# Designing a nanobody against an IS110 family transposase

The starting design is a 118-residue nanobody that rests against a largely hydrophobic surface of a bacterial IS110 family transposase. All structures and binding effects here are computed, and none comes from an experiment.

Target sequence: MKFYIKQHKYYCSIDLHTRSMYVCILDSKSQVKFHKNIKTSPDALMKAIKPYLDDLVVAHVLPALGSRFL

Starting nanobody: QVQLVESGGGLVQAGGSLRLSCAASRSNLSNYWMGWYRQAPGKQRELVADIIFGILAFYADSVKGRFTIARDNAKNTAYLQMNSLKPEDTAVYYCNAYSADEGPYDLWGQGTQVTVSS

Predicted complex (target, then binder):
């Protein structure tokens, strides 16, 4: 029985590319709140996540091992 | 040109702690997506932790609750605090820094060895 997994309101997944990143934000019921390819920049990221900041955790980050940054 | 220099690796017994440092030679780290990767012999390099533009932190499942990524902008240095170390954490740890402002520009340190004995 697995009742001790900590829940958050929002879960963020990021697939990083050099100039863009694919950002997906789900709520605790797995409903999509944000799903867009945005510029790889601090300003674009903050704009995307700002409505969800009260309880947001990064669940996944996907740079491919090594090749995407070489 | 920005250079990354890792330090803080070494030999430690299981259950112990180490703090890795990654010093950058140029302006503050707030514009960088920084991360730590590790590679054990015969294995592919894997992501351990990211500090994403100073906004968000990510941790691999294998290190959640044990490792903490942080930075000190005054010293132009990112840190990886590693607690409750396990033999499975033995690897060369690499610091990476990425800035999209100059296109596909990323930097890697030369690596620091972490060895966890049982």
């Amino acid at each position: 029985m697995k009742f001790y997994i900590k829940q958050h309101k929002y879960y963020c997944s990021i697939d990083l590319h050099t100039r863009s990143m694919y950002v997906c934000i789900l709520d605790s019921k797995s409903q999509v709140k944000f799903h867009k390819n945005i510029k790889t920049s601090p300003d674009a990221l903050m704009k995307a996540i700002k409505p969800y900041l009260d309880d947001l955790v990064v669940a996944h980050v996907l740079p491919a091992l090594g090749s995407r940054f070489l | 040109q920005v250079q990354l220099v890792e330090s803080g690796g070494g030999l430690v017994q299981a259950g112990g702690s180490l703090r890795l440092s990654c010093a950058a030679s140029r302006s503050n780290l707030s514009n960088y997506w920084m991360g730590w990767y590790r590679q054990a012999p015969g294995k592919q390099r894997e992501l351990v932790a990211d500090i994403i533009f100073g906004i968000l932190a990510f941790y691999a499942d294998s290190v959640k609750g044990r490792f903490t990524i942080a930075r000190d902008n005054a010293k132009n240095t990112a840190y990886l605090q590693m607690n409750s170390l396990k033999p499975e954490d033995t690897a060369v740890y690499y610091c990476n820094a990425y800035s999209a402002d100059e296109g596909p520009y990323d930097l890697w340190g030369q690596g620091t060895q972490v060895t966890v004995s049982s």

Numbering runs sequentially along each chain and follows no antibody scheme. The binder's CDR2 supplies much of the interface: Phe53 lies against target Thr40, Ser41, Pro42 and Leu45, and Ile55 against target Pro42 and Met46. Binder Leu56 meets target Ile49, Leu56 and Val58, while binder Phe58 covers target Val58, Ala59, His60 and Val61.

In CDR1, Trp33 contacts target Ile14, Leu16 and Val61. In CDR3, Tyr98 touches target Thr18 and hydrogen-bonds to its backbone, and Ala100 touches target Thr40.

Every substitution is in the binder. Each mutant is built on and compared with the reference, the best design so far.

## Mutant 1

What do p.Phe53Trp and p.Asp106Thr do to the starting design?

Result: The pair is predicted to be beneficial. Trp53 keeps the phenylalanine's contacts and also reaches target Met21, so the larger ring plausibly covers more hydrophobic surface. Position 106 has no lasting contact before or after, though its contribution cannot be excluded. Both substitutions enter the reference.

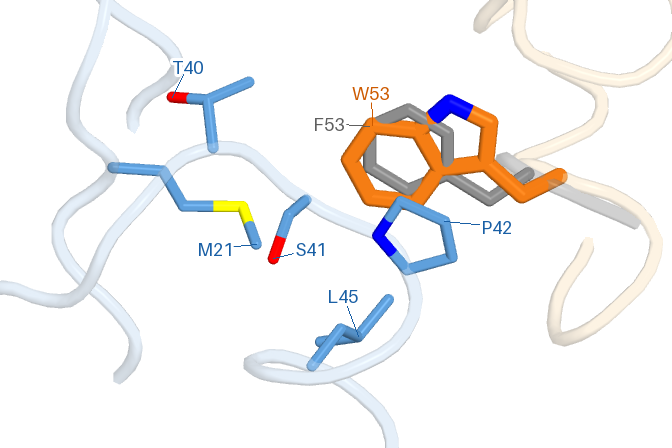
Substitution p.Phe53Trp beside target Met21, Thr40, Pro42 and Leu45, with the old side chain gray, the new one orange and target residues blue. Each close-up shows one of several predicted models, with close polar atoms joined by dashes; the discussion ignores those that don't recur across predictions.

## Mutant 2

How do p.Ala100Val and p.Gly103Leu fare in CDR3?

Result: They are predicted to be strongly deleterious, and the reference stands. Val100 touches target Thr18 and Thr40 but lacks Ala100's backbone hydrogen bond to target Arg19. Position 103 remains without steady contact. Binder Tyr98 loses its bond to Thr18, and binder Trp33 and Leu47 lose target Ile14 and Val61, respectively. New contacts with target Arg68 and Phe69 apparently fail to compensate.

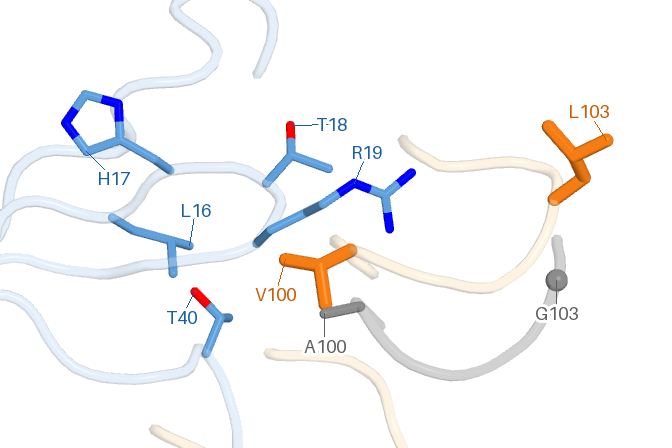
Substitutions p.Ala100Val and p.Gly103Leu, with target Thr18, Arg19 and Thr40.

## Mutant 3

What follows from two small polar replacements, p.Phe58Thr and p.Ala100Ser?

Result: A strongly deleterious effect is predicted, with no reliable placement on the target. Threonine probably cannot cover target Val58 through Val61 as the ring does, although serine beside target Thr40 may also matter. Neither is kept.

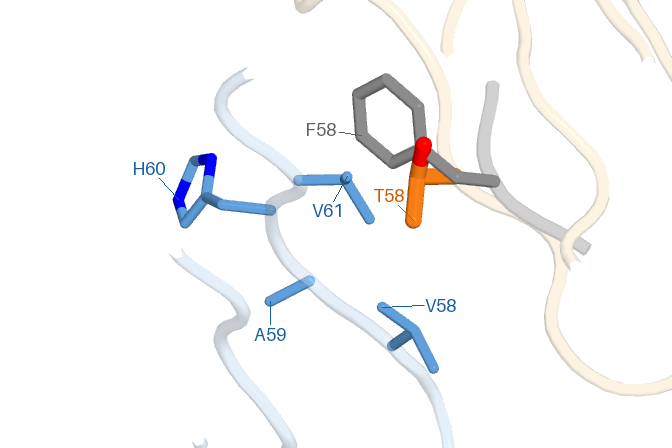
Substitution p.Phe58Thr beside target Val58 through Val61.

## Mutant 4

What happens when p.Asn31Tyr and p.Asp50Trp add aromatic rings?

Result: The mutant is predicted to be strongly deleterious and is set aside. Its binding mode is uncertain. In the reference, Asn31 has no steady partner and Asp50 only grazes target Val61, so the old contacts explain little. Tryptophan may crowd the interface.

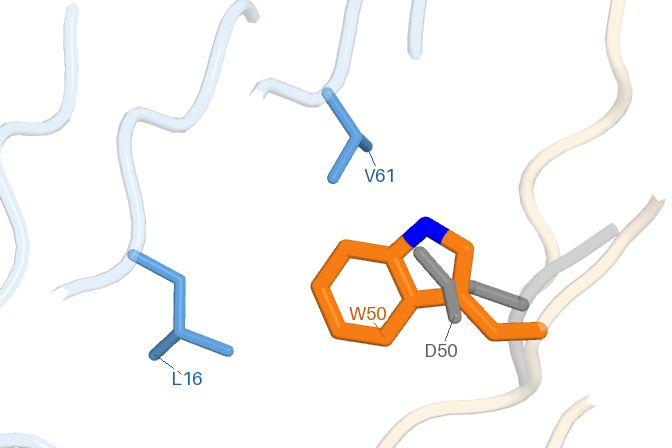
Substitution p.Asp50Trp near target Leu16 and Val61, overlaid on the reference pose.

## Mutant 5

What is the effect of p.Asn96Arg with p.Tyr105Phe?

Result: This combination is predicted to be highly deleterious and is dropped. Phe105 lacks the tyrosine's hydroxyl, and the hydrogen bond to target Arg19 disappears. Arg96, like the asparagine, finds no stable partner, and binder Leu47 leaves target Val61. Either substitution could be responsible.

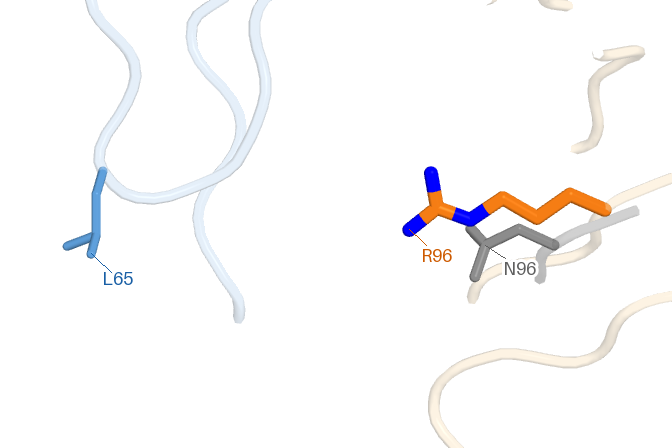
Substitution p.Asn96Arg, with target Leu65.

## Mutant 6

How does the binder respond to p.Tyr98Ile and p.Tyr105Gly?

Result: The predicted effect is strongly deleterious, so the reference is unchanged. The tyrosines' hydrogen bonds to target Thr18 and Arg19 vanish, as does binder Ala100's contact with target Thr40. Ile98 instead touches target Arg68, and binder Ile52 meets target Val58. These gains seem a poor trade for CDR3's polar anchoring.

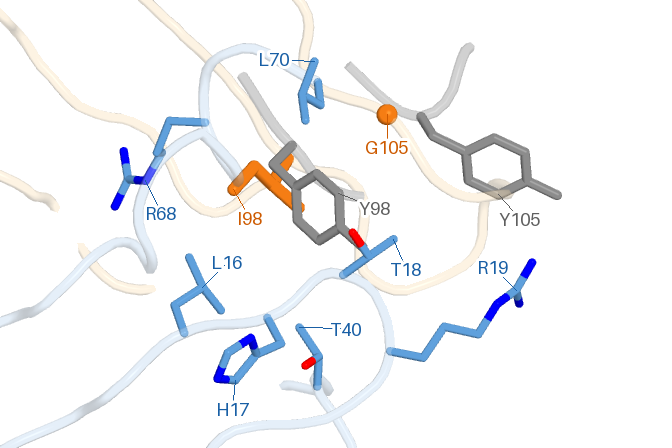
Substitutions p.Tyr98Ile and p.Tyr105Gly, with target Thr18, Arg19, Thr40 and Arg68.

## Mutant 7

What comes of enlarging two CDR2 neighbors with p.Leu56Phe and p.Ala57Val?

Result: Together they are predicted to be strongly deleterious, and no dependable pose emerges. Binder Leu56 normally nestles among target Ile49, Leu56 and Val58, where a rigid ring may fit badly. Ala57 only brushes target Val58, and valine's role is unresolved. Both are discarded.

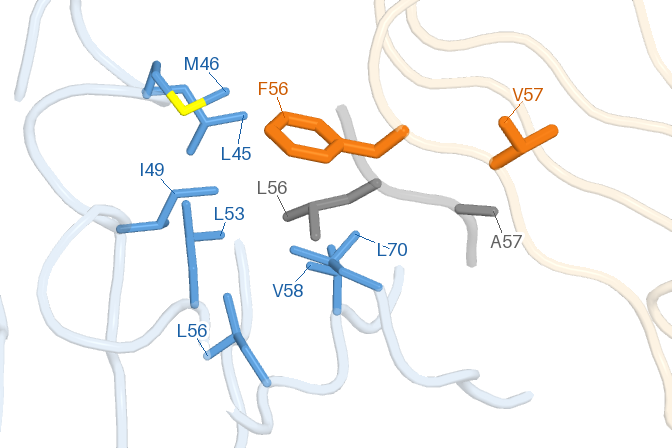
Substitutions p.Leu56Phe and p.Ala57Val near target Ile49, Leu56 and Val58.

## Mutant 8

What do the acidic substitutions p.Asn31Asp and p.Leu56Glu bring?

Result: They are predicted to be strongly deleterious and are not retained. The complex cannot be modelled with confidence. Position 31 has no steady contact to lose, whereas Glu56 would put a charge into the leucine's hydrophobic site, a likely cost.

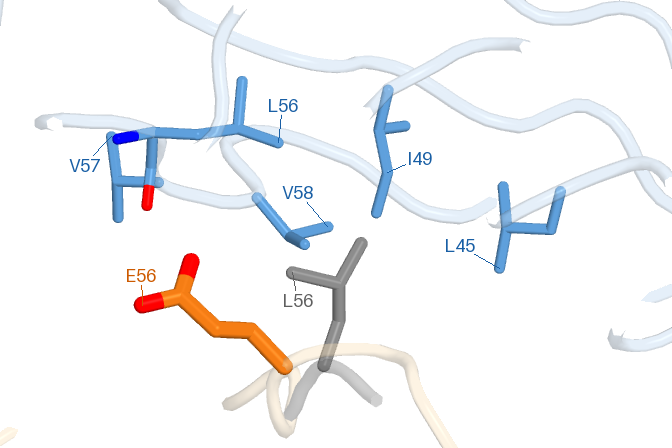
Substitution p.Leu56Glu near target Ile49, Leu56 and Val58, overlaid on the reference pose.

## Mutant 9

How do two methionines, p.Asp50Met and p.Ile55Met, perform?

Result: The prediction is again strongly deleterious, with the binder's position unresolved. Branched Ile55 rests on target Pro42, Leu45 and Met46, and flexible methionine may suit that helix less well. Replacing Asp50 also removes a charge near target Val61. The reference stays.

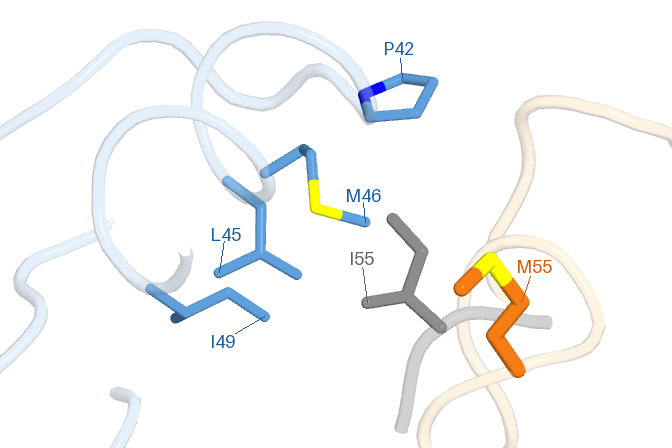
Substitution p.Ile55Met beside target Pro42, Leu45 and Met46, overlaid on the reference pose.

## Mutant 10

What happens with p.Trp33Ile and p.Phe58Tyr?

Result: This mutant is predicted to be deleterious and is not adopted. Ile33 keeps target Leu16 but no longer reaches Ile14, suggesting that tryptophan's size matters. Tyr58 preserves the phenylalanine's contacts. Elsewhere, binder Leu56 gains target Leu45, and binder Leu47 loses target Val61.

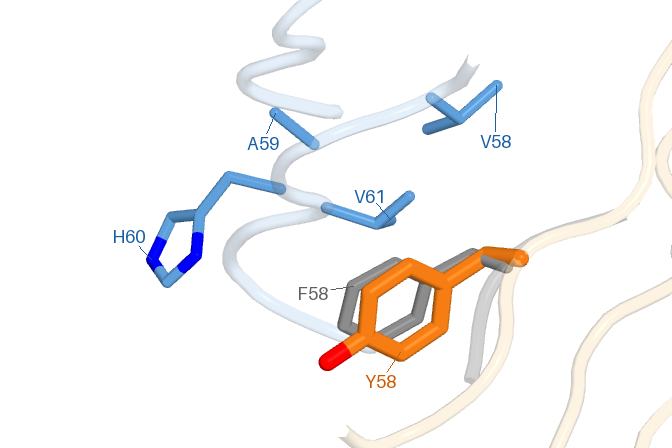
Substitution p.Phe58Tyr beside target Val58 through Val61.

## Mutant 11

How do p.Trp33Phe and p.Phe58Asn compare with the reference?

Result: They are predicted to be strongly deleterious, leaving no trustworthy pose. Both shrink side chains that cover the target's strands, at Ile14 and Leu16 and at Val58 through Val61. Lost hydrophobic coverage is a plausible cause. Neither goes forward.

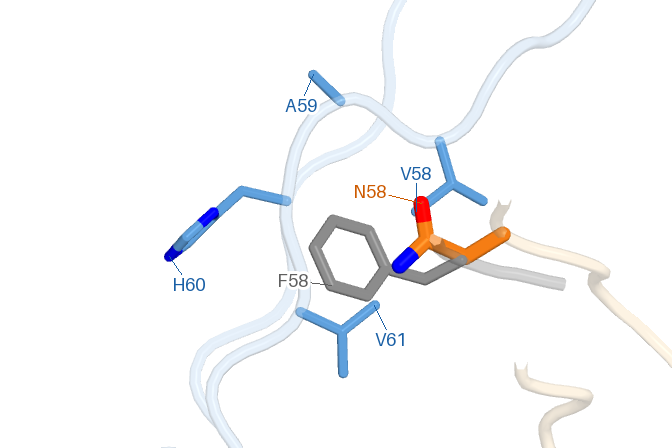
Substitution p.Phe58Asn beside target Val58 through Val61.

## Mutant 12

What if p.Phe58Tyr accompanies p.Tyr98Lys?

Result: The pairing is predicted to be highly deleterious and is dropped. Its placement is uncertain. Since Tyr58 keeps its contacts in mutant 10, suspicion falls on Lys98, which replaces the aromatic partner of target Thr18 with a flexible, charged chain.

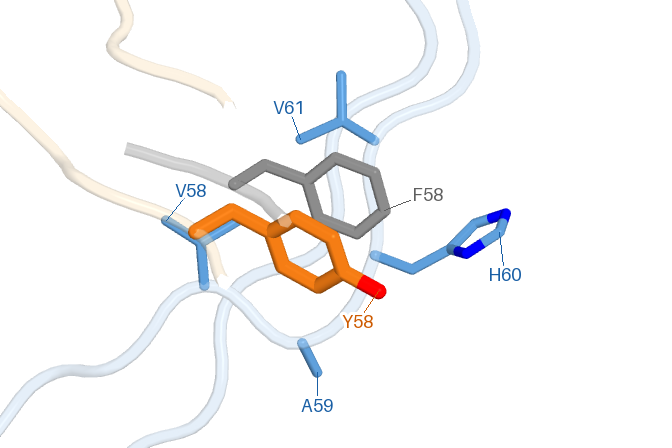
Substitution p.Phe58Tyr, with target Val58, Ala59, His60 and Val61.

## Mutant 13

What if p.Phe58Tyr accompanies p.Thr106Phe?

Result: A deleterious effect is predicted, and the reference holds. Tyr58 again covers target Val58 through Val61, while Phe106 makes glancing contact with target Leu65, where threonine has no steady partner. These contacts do not explain the decline.

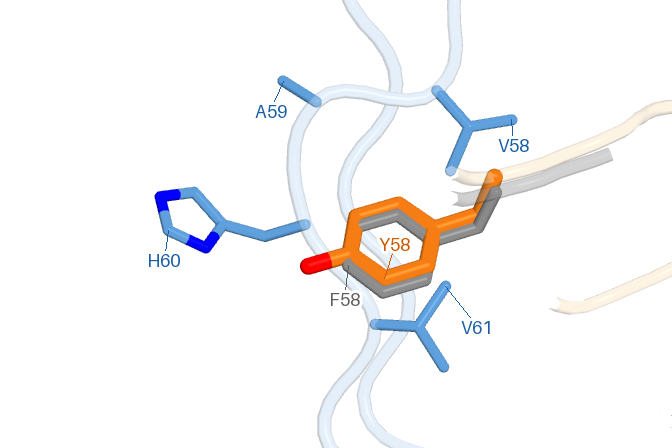
Substitution p.Phe58Tyr next to target Val58 through Val61.

## Mutant 14

What follows from trimming side chains with p.Ile55Val and p.Asn96Gly?

Result: The pair is predicted to be strongly deleterious, with no settled binding mode. Valine may be too short to cover target Pro42, Leu45 and Met46. Asn96 has no steady target contact, but glycine could loosen the base of CDR3. Neither is kept.

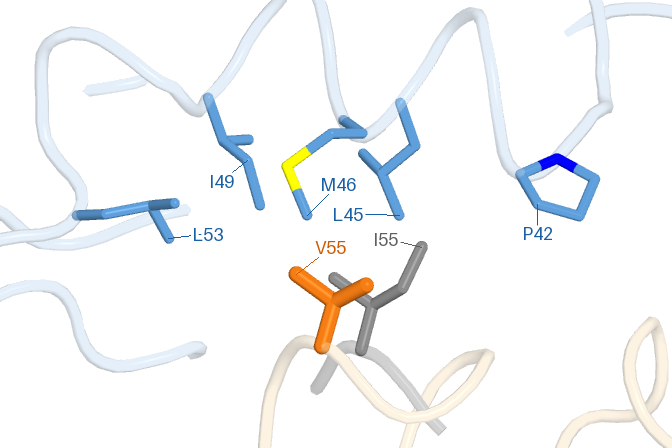
Substitution p.Ile55Val beside target Pro42, Leu45 and Met46.

## Mutant 15

What do p.Phe58Tyr and p.Gly103Leu do together?

Result: They are predicted to be strongly beneficial, and both enter the reference. Tyr58 keeps the same partners, and position 103 still has no lasting target contact. The gains appear in the binder's framework: Arg45 forms a backbone-to-backbone hydrogen bond with target Gly66, and Leu47 forms one with target Ala64 while also resting against it.

The benefit may therefore be indirect, through better seating of this target loop. Each substitution also occurs in deleterious mutants, and neither can be credited alone.

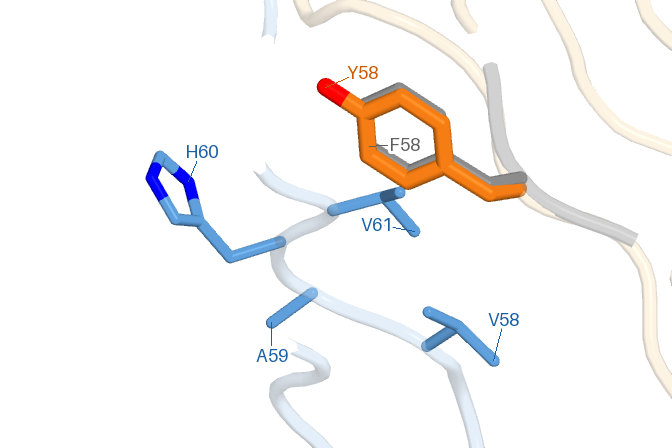
Substitution p.Phe58Tyr alongside target Val58 through Val61.

## Mutant 16

How does this reference respond to p.Leu56Phe and p.Asp101Tyr?

Result: The predicted effect is strongly deleterious, and both are discarded. No reliable pose is found. Asp101 only skims target Lys39, though tyrosine could remove a favorable charge attraction. Phe56 recurs from mutant 7, consistent with a poor fit among target Ile49, Leu56 and Val58.

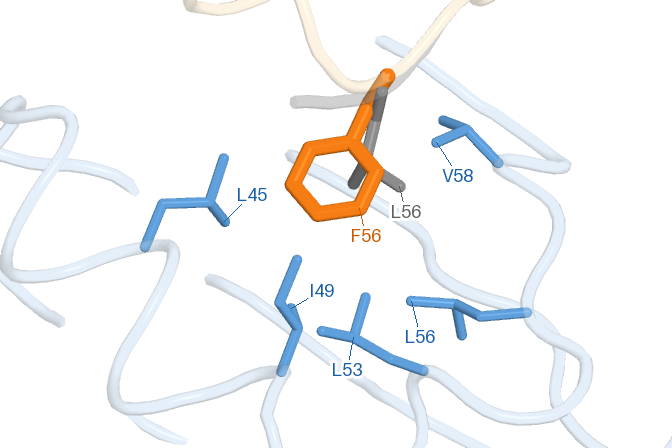
Substitution p.Leu56Phe near target Ile49, Leu56 and Val58, overlaid on the reference pose.

## Mutant 17

What is the effect of p.Ala57Ile with p.Tyr98Phe?

Result: This mutant is predicted to be strongly deleterious and is not kept. Ile57, like alanine, just brushes target Val58. Lacking the hydroxyl, Phe98 loses the hydrogen bond to target Thr18. It still touches that residue but trades target Arg68 and Phe69 for Leu16 and Thr40. The framework contacts with target Ala64 and Gly66 disappear, apparently outweighing a regained bond between binder Tyr105 and target Arg19.

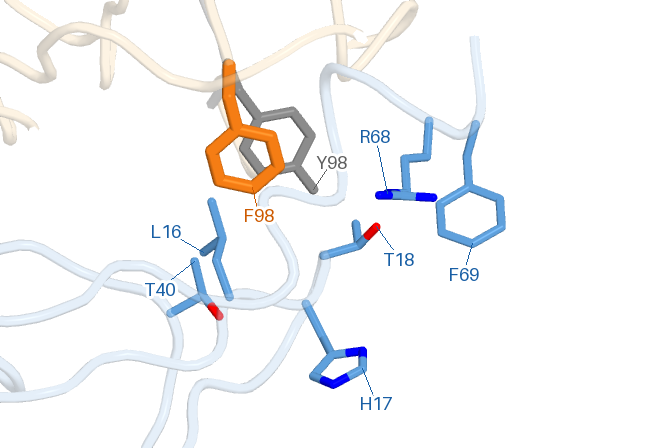
Substitution p.Tyr98Phe, with target Leu16, Thr18, Thr40, Arg68 and Phe69.

## The final design

Mutant 15 is the best overall, carrying p.Phe53Trp, p.Phe58Tyr, p.Gly103Leu and p.Asp106Thr. It is predicted to be far better than the start, with a confidently modelled interface.

Final nanobody: QVQLVESGGGLVQAGGSLRLSCAASRSNLSNYWMGWYRQAPGKQRELVADIIWGILAYYADSVKGRFTIARDNAKNTAYLQMNSLKPEDTAVYYCNAYSADELPYTLWGQGTQVTVSS

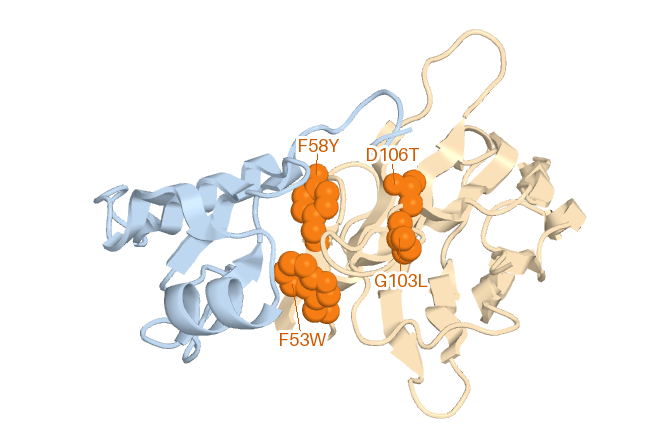
The final complex, with the target pale blue, the binder pale orange and side chains that differ from the start as orange spheres.

## What this target wants

The predictions favor broad hydrophobic coverage, though paired substitutions leave individual preferences tentative. Binder Trp33 covers target Ile14 and Leu16, Trp53 spans target Met21 and Thr40 through Leu45, and an aromatic ring at 58 lies along target Val58 through Val61. Branched aliphatic Ile55 and Leu56 suit the target's helix and neighboring strand.

Polar contacts complete the modelled interface. Binder Tyr98 hydrogen-bonds to the backbone of target Thr18, beside a small Ala100. Target Arg68 forms a salt bridge with binder Asp50 and a hydrogen bond with Tyr37, and is flanked by binder Asn96, Tyr98 and Trp108. Binder Arg45, Leu47 and Thr106 bond to the target backbone at Gly66, Ala64 and Phe69, respectively. Leu103 belongs to the favored combination without a steady contact of its own.

The predictions argue against shrinking Trp33, removing the ring at 58, placing a ring or charge at 56, and replacing Asp50, Ile55 or Tyr98.